# Shaping a minibinder for a Nocardia phage protein

The target was the phage protein Gp19/Gp15/Gp42 from Nocardia.

Target sequence: MAFATVDELEAGWRPLSQAEKDRATVLLDDAAWWLKVWFKEFGDLEALAAADEELAKGLQILSRNMVRRSMTTPVDGAGQVQQSLGPMTSTIAFRNPDGNLFVYEAERDAILTLLGVNTSGAVSMTGPGL

Starting binder: DFFFEDIENEEDLLDYLDYLVEDLPDNEEFRRFIEELKEYLFEDMNIEDVRFWAITLYRLFRQ

Here is the predicted structure of the unmutated complex.
Amino acid sequence: MAFATVDELEAGWRPLSQAEKDRATVLLDDAAWWLKVWFKEFGDLEALAAADEELAKGLQILSRNMVRRSMTTPVDGAGQVQQSLGPMTSTIAFRNPDGNLFVYEAERDAILTLLGVNTSGAVSMTGPGL
Amino acid sequence: DFFFEDIENEEDLLDYLDYLVEDLPDNEEFRRFIEELKEYLFEDMNIEDVRFWAITLYRLFRQ
Repeated sequence: MAFATVDELEAGWRPLSQAEKDRATVLLDDAAWWLKVWFKEFGDLEALAAADEELAKGLQILSRNMVRRSMTTPVDGAGQVQQSLGPMTSTIAFRNPDGNLFVYEAERDAILTLLGVNTSGAVSMTGPGL
Repeated sequence: DFFFEDIENEEDLLDYLDYLVEDLPDNEEFRRFIEELKEYLFEDMNIEDVRFWAITLYRLFRQ
């Protein structure tokens, strides 16, 4: 059901304790659920990823980023310590109700581009390429 | 394209990202994306994931 596994999260980040793996399992499922909600107007995201390896990989990476961010920042009432660290400000495009899972606009735009959807008007006149 | 397979460290990746931006000089959306992607390198992001995002979007924007 998730777009990424705990093993993939671990391989792309660092070794995780069993407690962290258990938490990551829940967070990866939650991330997949929210991604399907946020992108629902483009169709069944799970089915689309099953038919498109680049989209599937992009969603895997995004899921791992969402969960890694959640696990490196205190959730619920901790404030915004996990915001962008540099002078460049990343704007959040989507955030779940609890606030612990979110997607930056650049990440949203990357997924939209993988879906073949026009972003911000700079792309060629060809839409999805379908 | 062989150059892309030699990216094994952060410095080579940054050079590669700059190369991609220079190859699409009029695409402000891609340039902004790469600048944000560079920000992610300082959060211990997987080098291969950064390369995937960059090359995949570069190919799509190049169309």

All structures and binding effects here are computed estimates that experiments would have to confirm.

## The faces of binder helices 2 and 3

The first mutant combined E39→Y, R59→K and F61→I, and predicted binding was reduced. Binder R59 had formed a salt bridge with target E54, while binder E39 and F61 only grazed the surface. Lysine kept the charge but may have paired less well; without a reliable model of the complex, the cause stayed open.

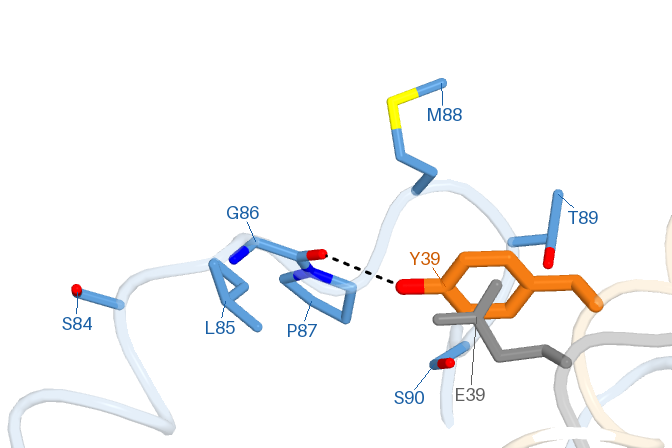
E39→Y beside target residues S84 to S90, with the old side chain gray, the new one orange and the target's residues blue. In every panel, a dashed line is a polar contact in that particular model; the discussion ignores those that don't recur across predictions.

With E39→Q and D49→W, predicted binding was greatly reduced. Binder D49 had rested against target I61 and paired with target R64. No convincing bound arrangement emerged, plausibly because a bulky, neutral ring could not replace that salt bridge.

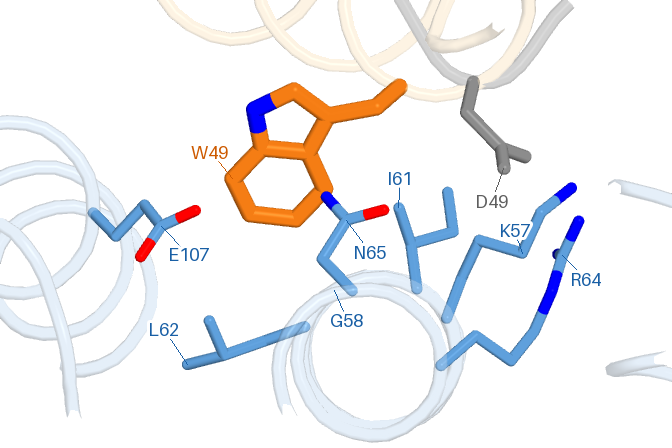
D49→W near target I61, R64 and N65.

E39→I with D49→Y reduced predicted binding and left the binder's placement uncertain. Tyrosine also removed the charge facing target R64, though the replacement at binder position 39 may have contributed.

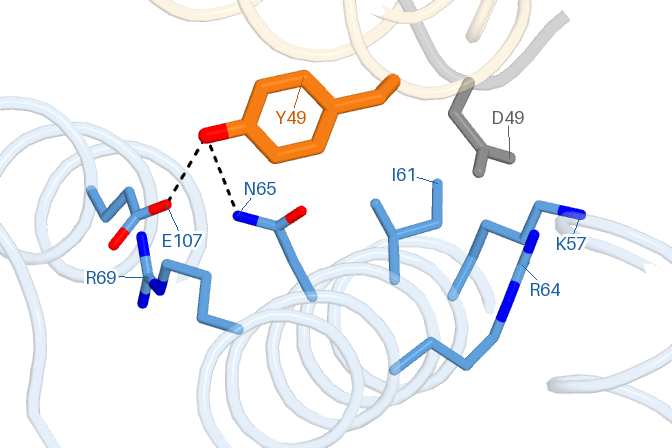
D49→Y near target I61, R64 and N65.

Pairing F33→Y with F52→M sharply reduced predicted binding. Binder F33 had touched target A106, and binder F52 had lain across target E54, K57, G58 and I61. Glycine leaves room on a helix for a flat ring, which flexible methionine may fill poorly, but the new contacts could not be trusted.

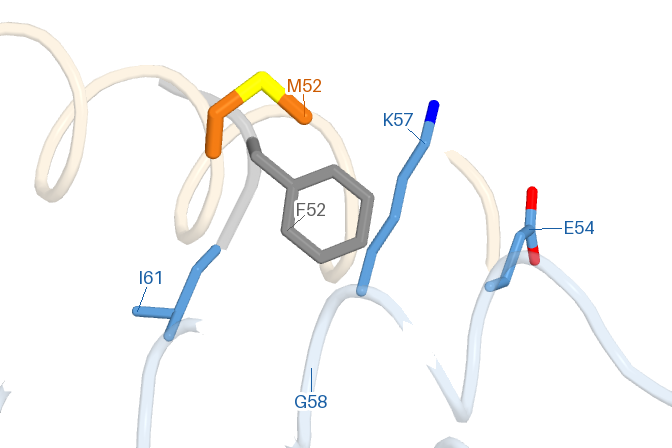
F52→M beside target E54, K57, G58 and I61.

Predicted binding was reduced by F52→A with R59→K, and no clear docking emerged. Alanine removed the ring altogether, yet this mutant suffered less than the previous one, hinting that F33→Y had carried its own cost.

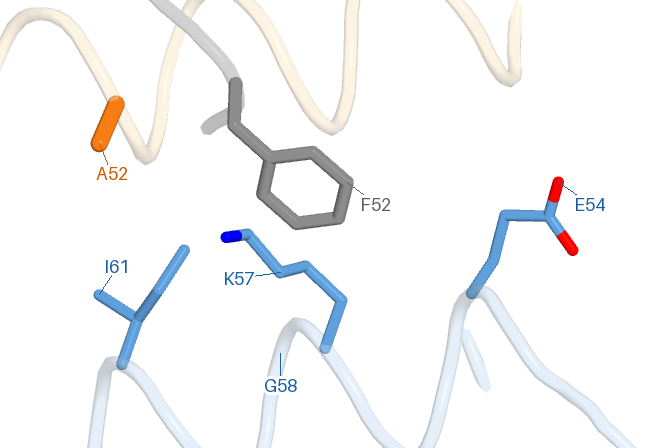
F52→A beside target E54, K57, G58 and I61.

E36→T, Y40→R and L57→T together greatly reduced predicted binding. The original side chains had met target S90 and A106, Y104, and A110 and T113, respectively. Losing both an aromatic ring and a leucine probably weakened nonpolar packing, although the mutant could not be placed reliably.

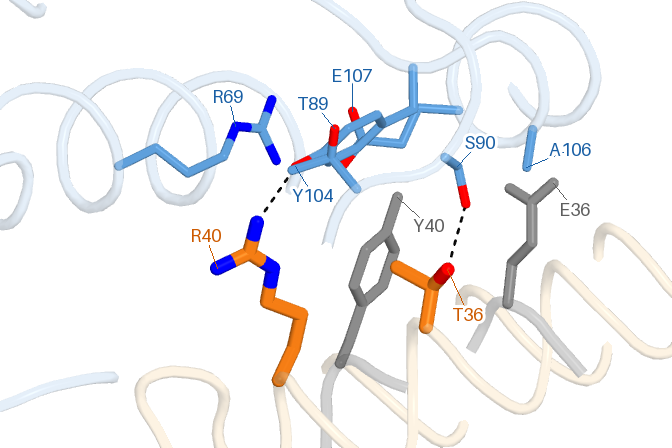
Y40→R and E36→T near target S90, Y104 and A106.

## Binder position 60 and the end of helix 2

Next came E43→S with L60→K, and predicted binding was greatly improved. Binder E43 had lacked a steady partner, whereas the S43 backbone hydrogen-bonded to target R68. Binder L60 had leaned on target T113 and L114; lysine kept the T113 contact and added a salt bridge to target D109 and a hydrogen bond to target T119.

The binder also shifted, bringing its F33 against target E105 and D109 and letting its E36 hydrogen-bond to the target A106 backbone. Lysine's greasy stem and charged tip seemed suited to this mixed surface, though neither replacement was tested alone. This mutant became the working design.

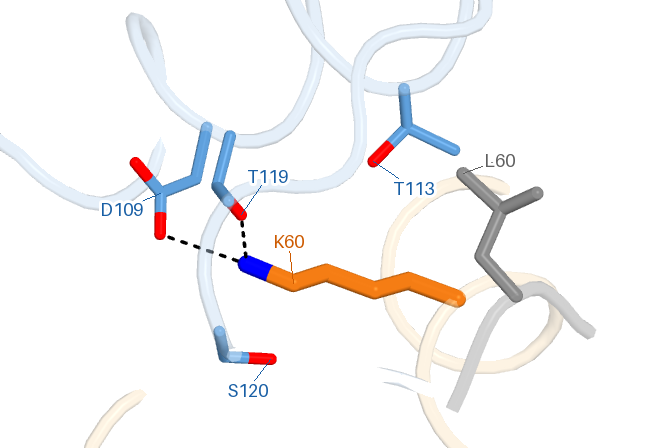
L60→K near target D109, T113 and T119, with the old binder overlaid on the new pose.

On that background, L37→E, E39→A and K60→I strongly reduced predicted binding. Binder I60 sat against target T113 and L114, as leucine had, without lysine's polar links. Binder E37 lost a faint contact with target A106, and binder A39 kept target P87 but lost T89. The binder moved again, and the result was consistent with a preference for lysine at position 60.

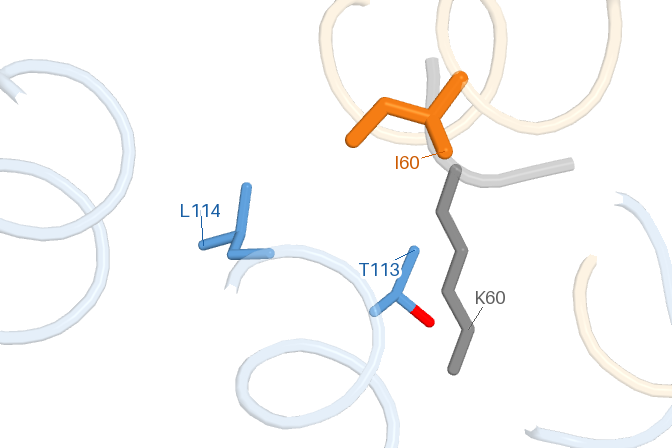
K60→I beside target T113 and L114, with the old binder overlaid on the new pose.

## The binder's connecting loop and hydrophobic contacts

A mutant carrying D44→S, M45→E and F52→I had greatly reduced predicted binding. Binder D44 had only brushed the target, but M45 had rested on target N65, and the F52 ring now also reached target L114. The complex was too uncertain to read, though isoleucine would probably cover less of that patch.

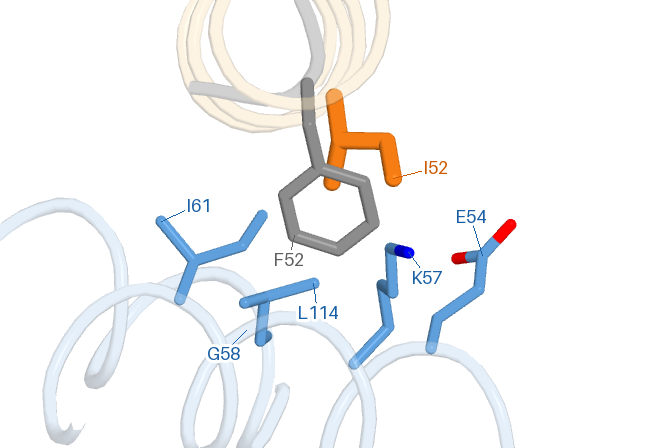
F52→I among target K57, G58, I61 and L114.

Predicted binding was also much reduced for L20→Q with R62→F, which gave no dependable complex. Neither original residue had steadily touched the target, so contacts did not explain the loss. A polar replacement in helix 1 might have disturbed the binder's own fold.

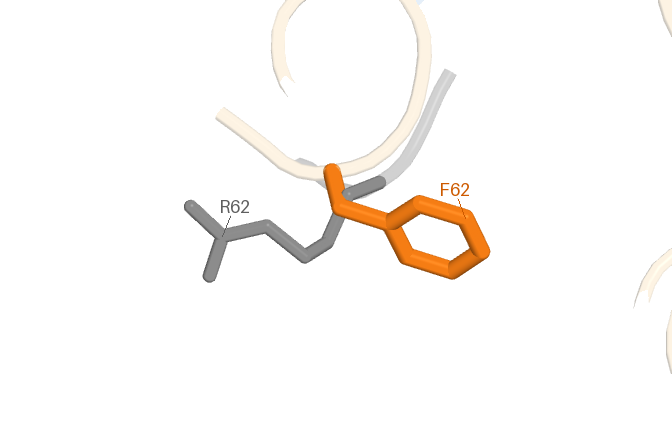
R62→F, with no target residue close enough to draw.

Combining T56→L with R62→F greatly reduced predicted binding and left the docking unresolved. Binder T56 had nestled against target A110, T113 and L114, where leucine may have been too large. However, R62→F was shared with the previous mutant and could have caused both losses.

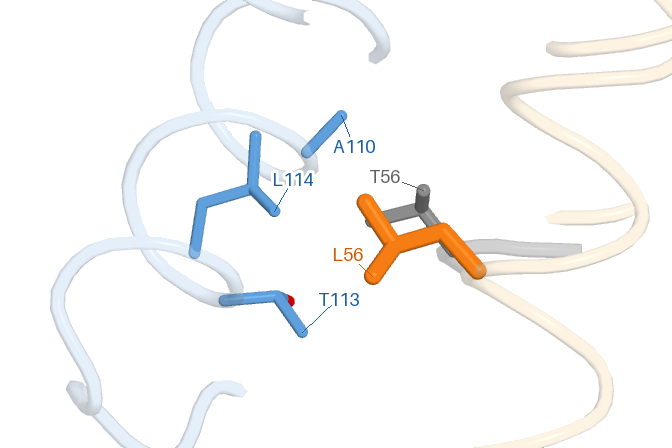
T56→L beside target A110, T113 and L114.

With F33→L, D44→G and W53→L, predicted binding was improved. Binder W53 had spanned target G58, I61, L62, E107, A110 and I111, while leucine touched only I61. Binder L33 retained only target A106, and G44 just grazed target R68. Elsewhere, binder Y40 gained a hydrogen bond to the target A106 backbone, and K60 lost its salt bridge to target D109.

Smaller side chains and a more flexible loop may have let the helices settle more comfortably despite the lost contacts. All three replacements entered the working design, their separate contributions unknown.

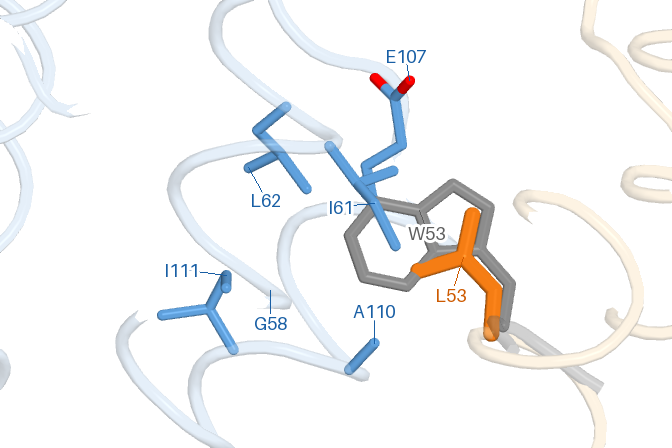
W53→L among target G58, I61, L62, E107, A110 and I111.

## Around target T89, R64 and N65

E39→S, D49→Q and L57→R greatly reduced predicted binding, with no credible bound structure. In the working design, binder E39 hydrogen-bonded to target T89 and S90, and binder D49 engaged target I61, R64 and N65. Binder L57 lay against target A106, D109 and A110. Glutamine could not preserve the R64 salt bridge, and arginine may have fitted poorly against the alanines.

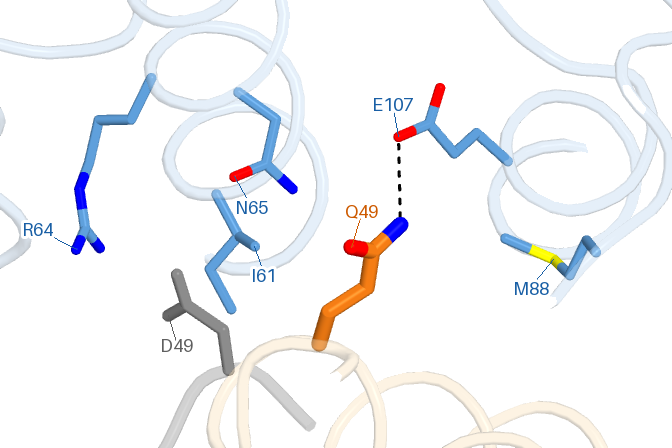
D49→Q near target I61, R64 and N65.

Predicted binding was essentially unchanged by L33→M, E39→D and Y40→I. Binder M33 reached target E105 and D109 as well as A106, and the shorter D39 still hydrogen-bonded to target T89. Binder I40 kept contact with target Y104 but lacked the hydrogen bond to A106. Gains and losses may have balanced, and the working design was retained.

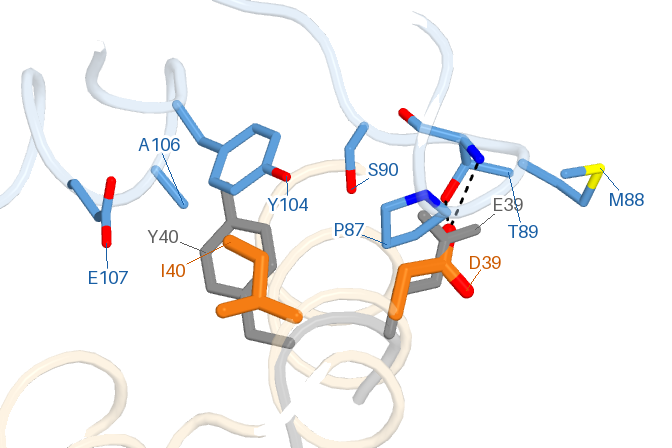
Y40→I and E39→D near target T89, S90, Y104 and A106.

For N46→Q, D49→R and T56→L, predicted binding was sharply reduced. Binder N46 had hydrogen-bonded to the backbone of target G12. The new geometry was uncertain, but arginine at binder position 49 would face the like charge of target R64, and leucine may again have crowded position 56.

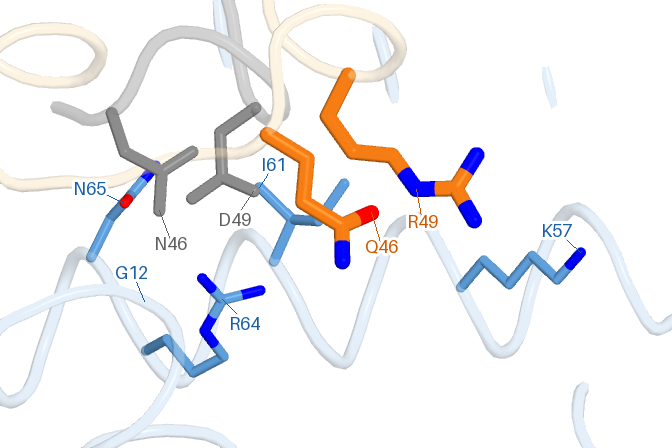
D49→R and N46→Q near target G12, R64 and N65.

## Along the target's helices

G44→D, N46→S and T56→V reduced predicted binding. Valine, similar in size to threonine, kept the contacts with target A110, T113 and L114. Binder S46 lost the hydrogen bond to target G12, while D44 skimmed target R68 as glycine had. The loop replacements seemed the likelier cause, though threonine's hydroxyl could also have mattered.

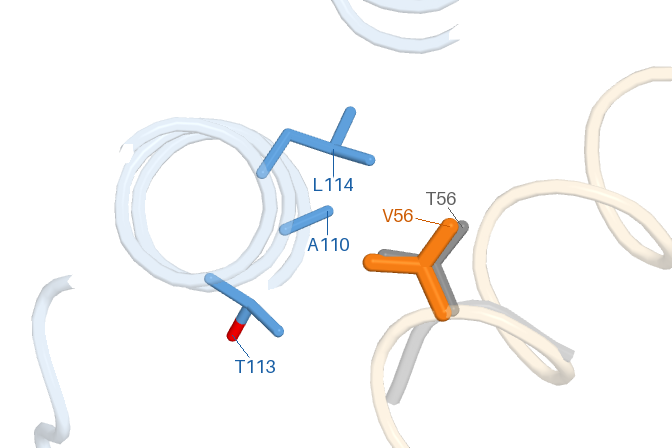
T56→V beside target A110, T113 and L114.

When L33→M accompanied G44→D, predicted binding was greatly reduced. Binder position 33 traded target A106 for D109, and binder Y40 and D49 lost their hydrogen bonds to target A106 and N65. Binder K60 regained its salt bridge without rescuing the design. Since L33→M had been tolerated in another combination, the loop glycine may have helped align these contacts.

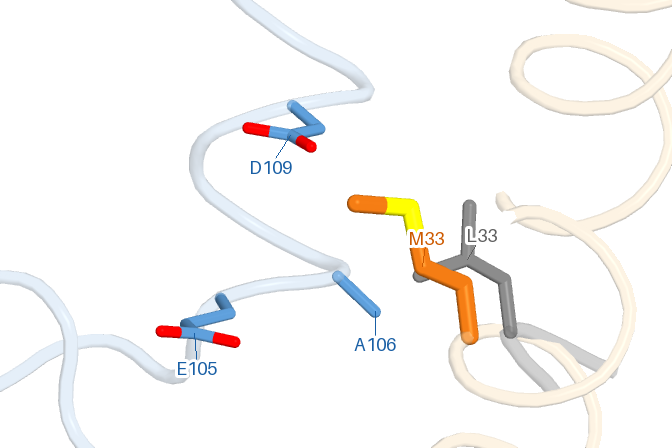
L33→M near target E105, A106 and D109.

L33→F, F52→E and R59→Q strongly reduced predicted binding. Binder E52 touched target I61 and paired with R64, giving up the ring's contacts with target K57, G58 and L114. Binder Q59 lost the salt bridge to target E54, and F33 moved onto target A110 as the binder shifted. New charge pairs apparently did not make up for the lost interactions.

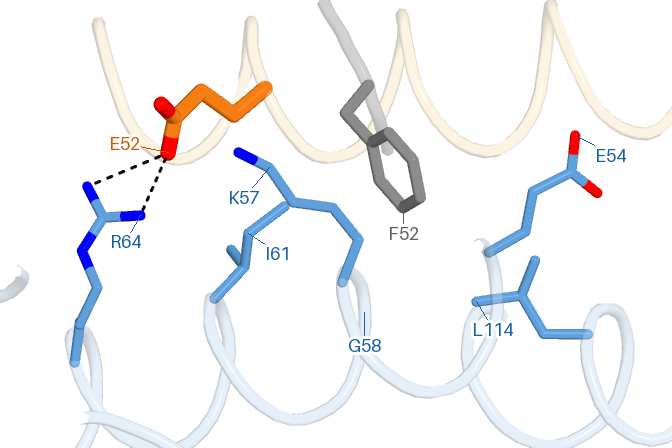
F52→E among target K57, G58, I61, R64 and L114.

## The whole interface

The best design overall carried F33→L, E43→S, D44→G, W53→L and L60→K, and its predicted binding was greatly improved over the start.

Final binder: DFFFEDIENEEDLLDYLDYLVEDLPDNEEFRRLIEELKEYLFSGMNIEDVRFLAITLYRKFRQ

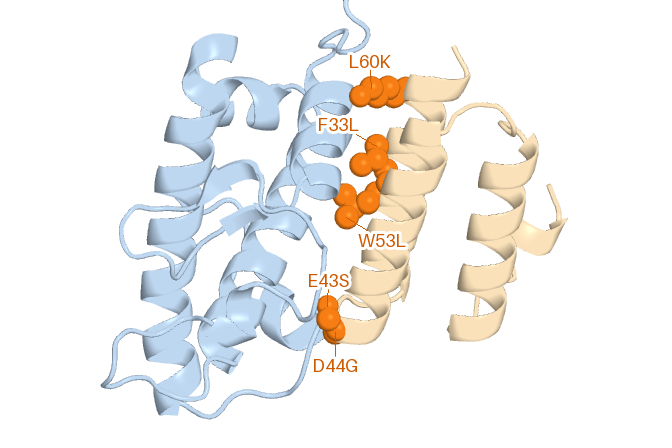
The final complex, with the target pale blue, the binder pale orange and side chains that differ from the start as orange spheres.

The predictions favored a binder whose helix 3 covered the target surface around I61, A110 and L114 with an aromatic ring at position 52, a compact side chain at 56, and leucines at 53 and 57. Around that core, they favored aspartate at 49 facing target R64 and N65, arginine at 59 facing target E54, and lysine at 60 beside target T113.

On binder helix 2, the preferred combination had leucine at 33 against target A106, an acidic hydrogen-bonding residue at 39 for target T89, and tyrosine or possibly isoleucine at 40 against target Y104. Serine at 43, glycine at 44 and asparagine at 46 completed the turn between the helices.

Designs fared worse when they lost the acid at 49 or the ring at 52, enlarged 56, made 57 polar, restored aspartate at 44 or put phenylalanine at 62. Because replacements always came in groups, each of these preferences remains an inference from combinations.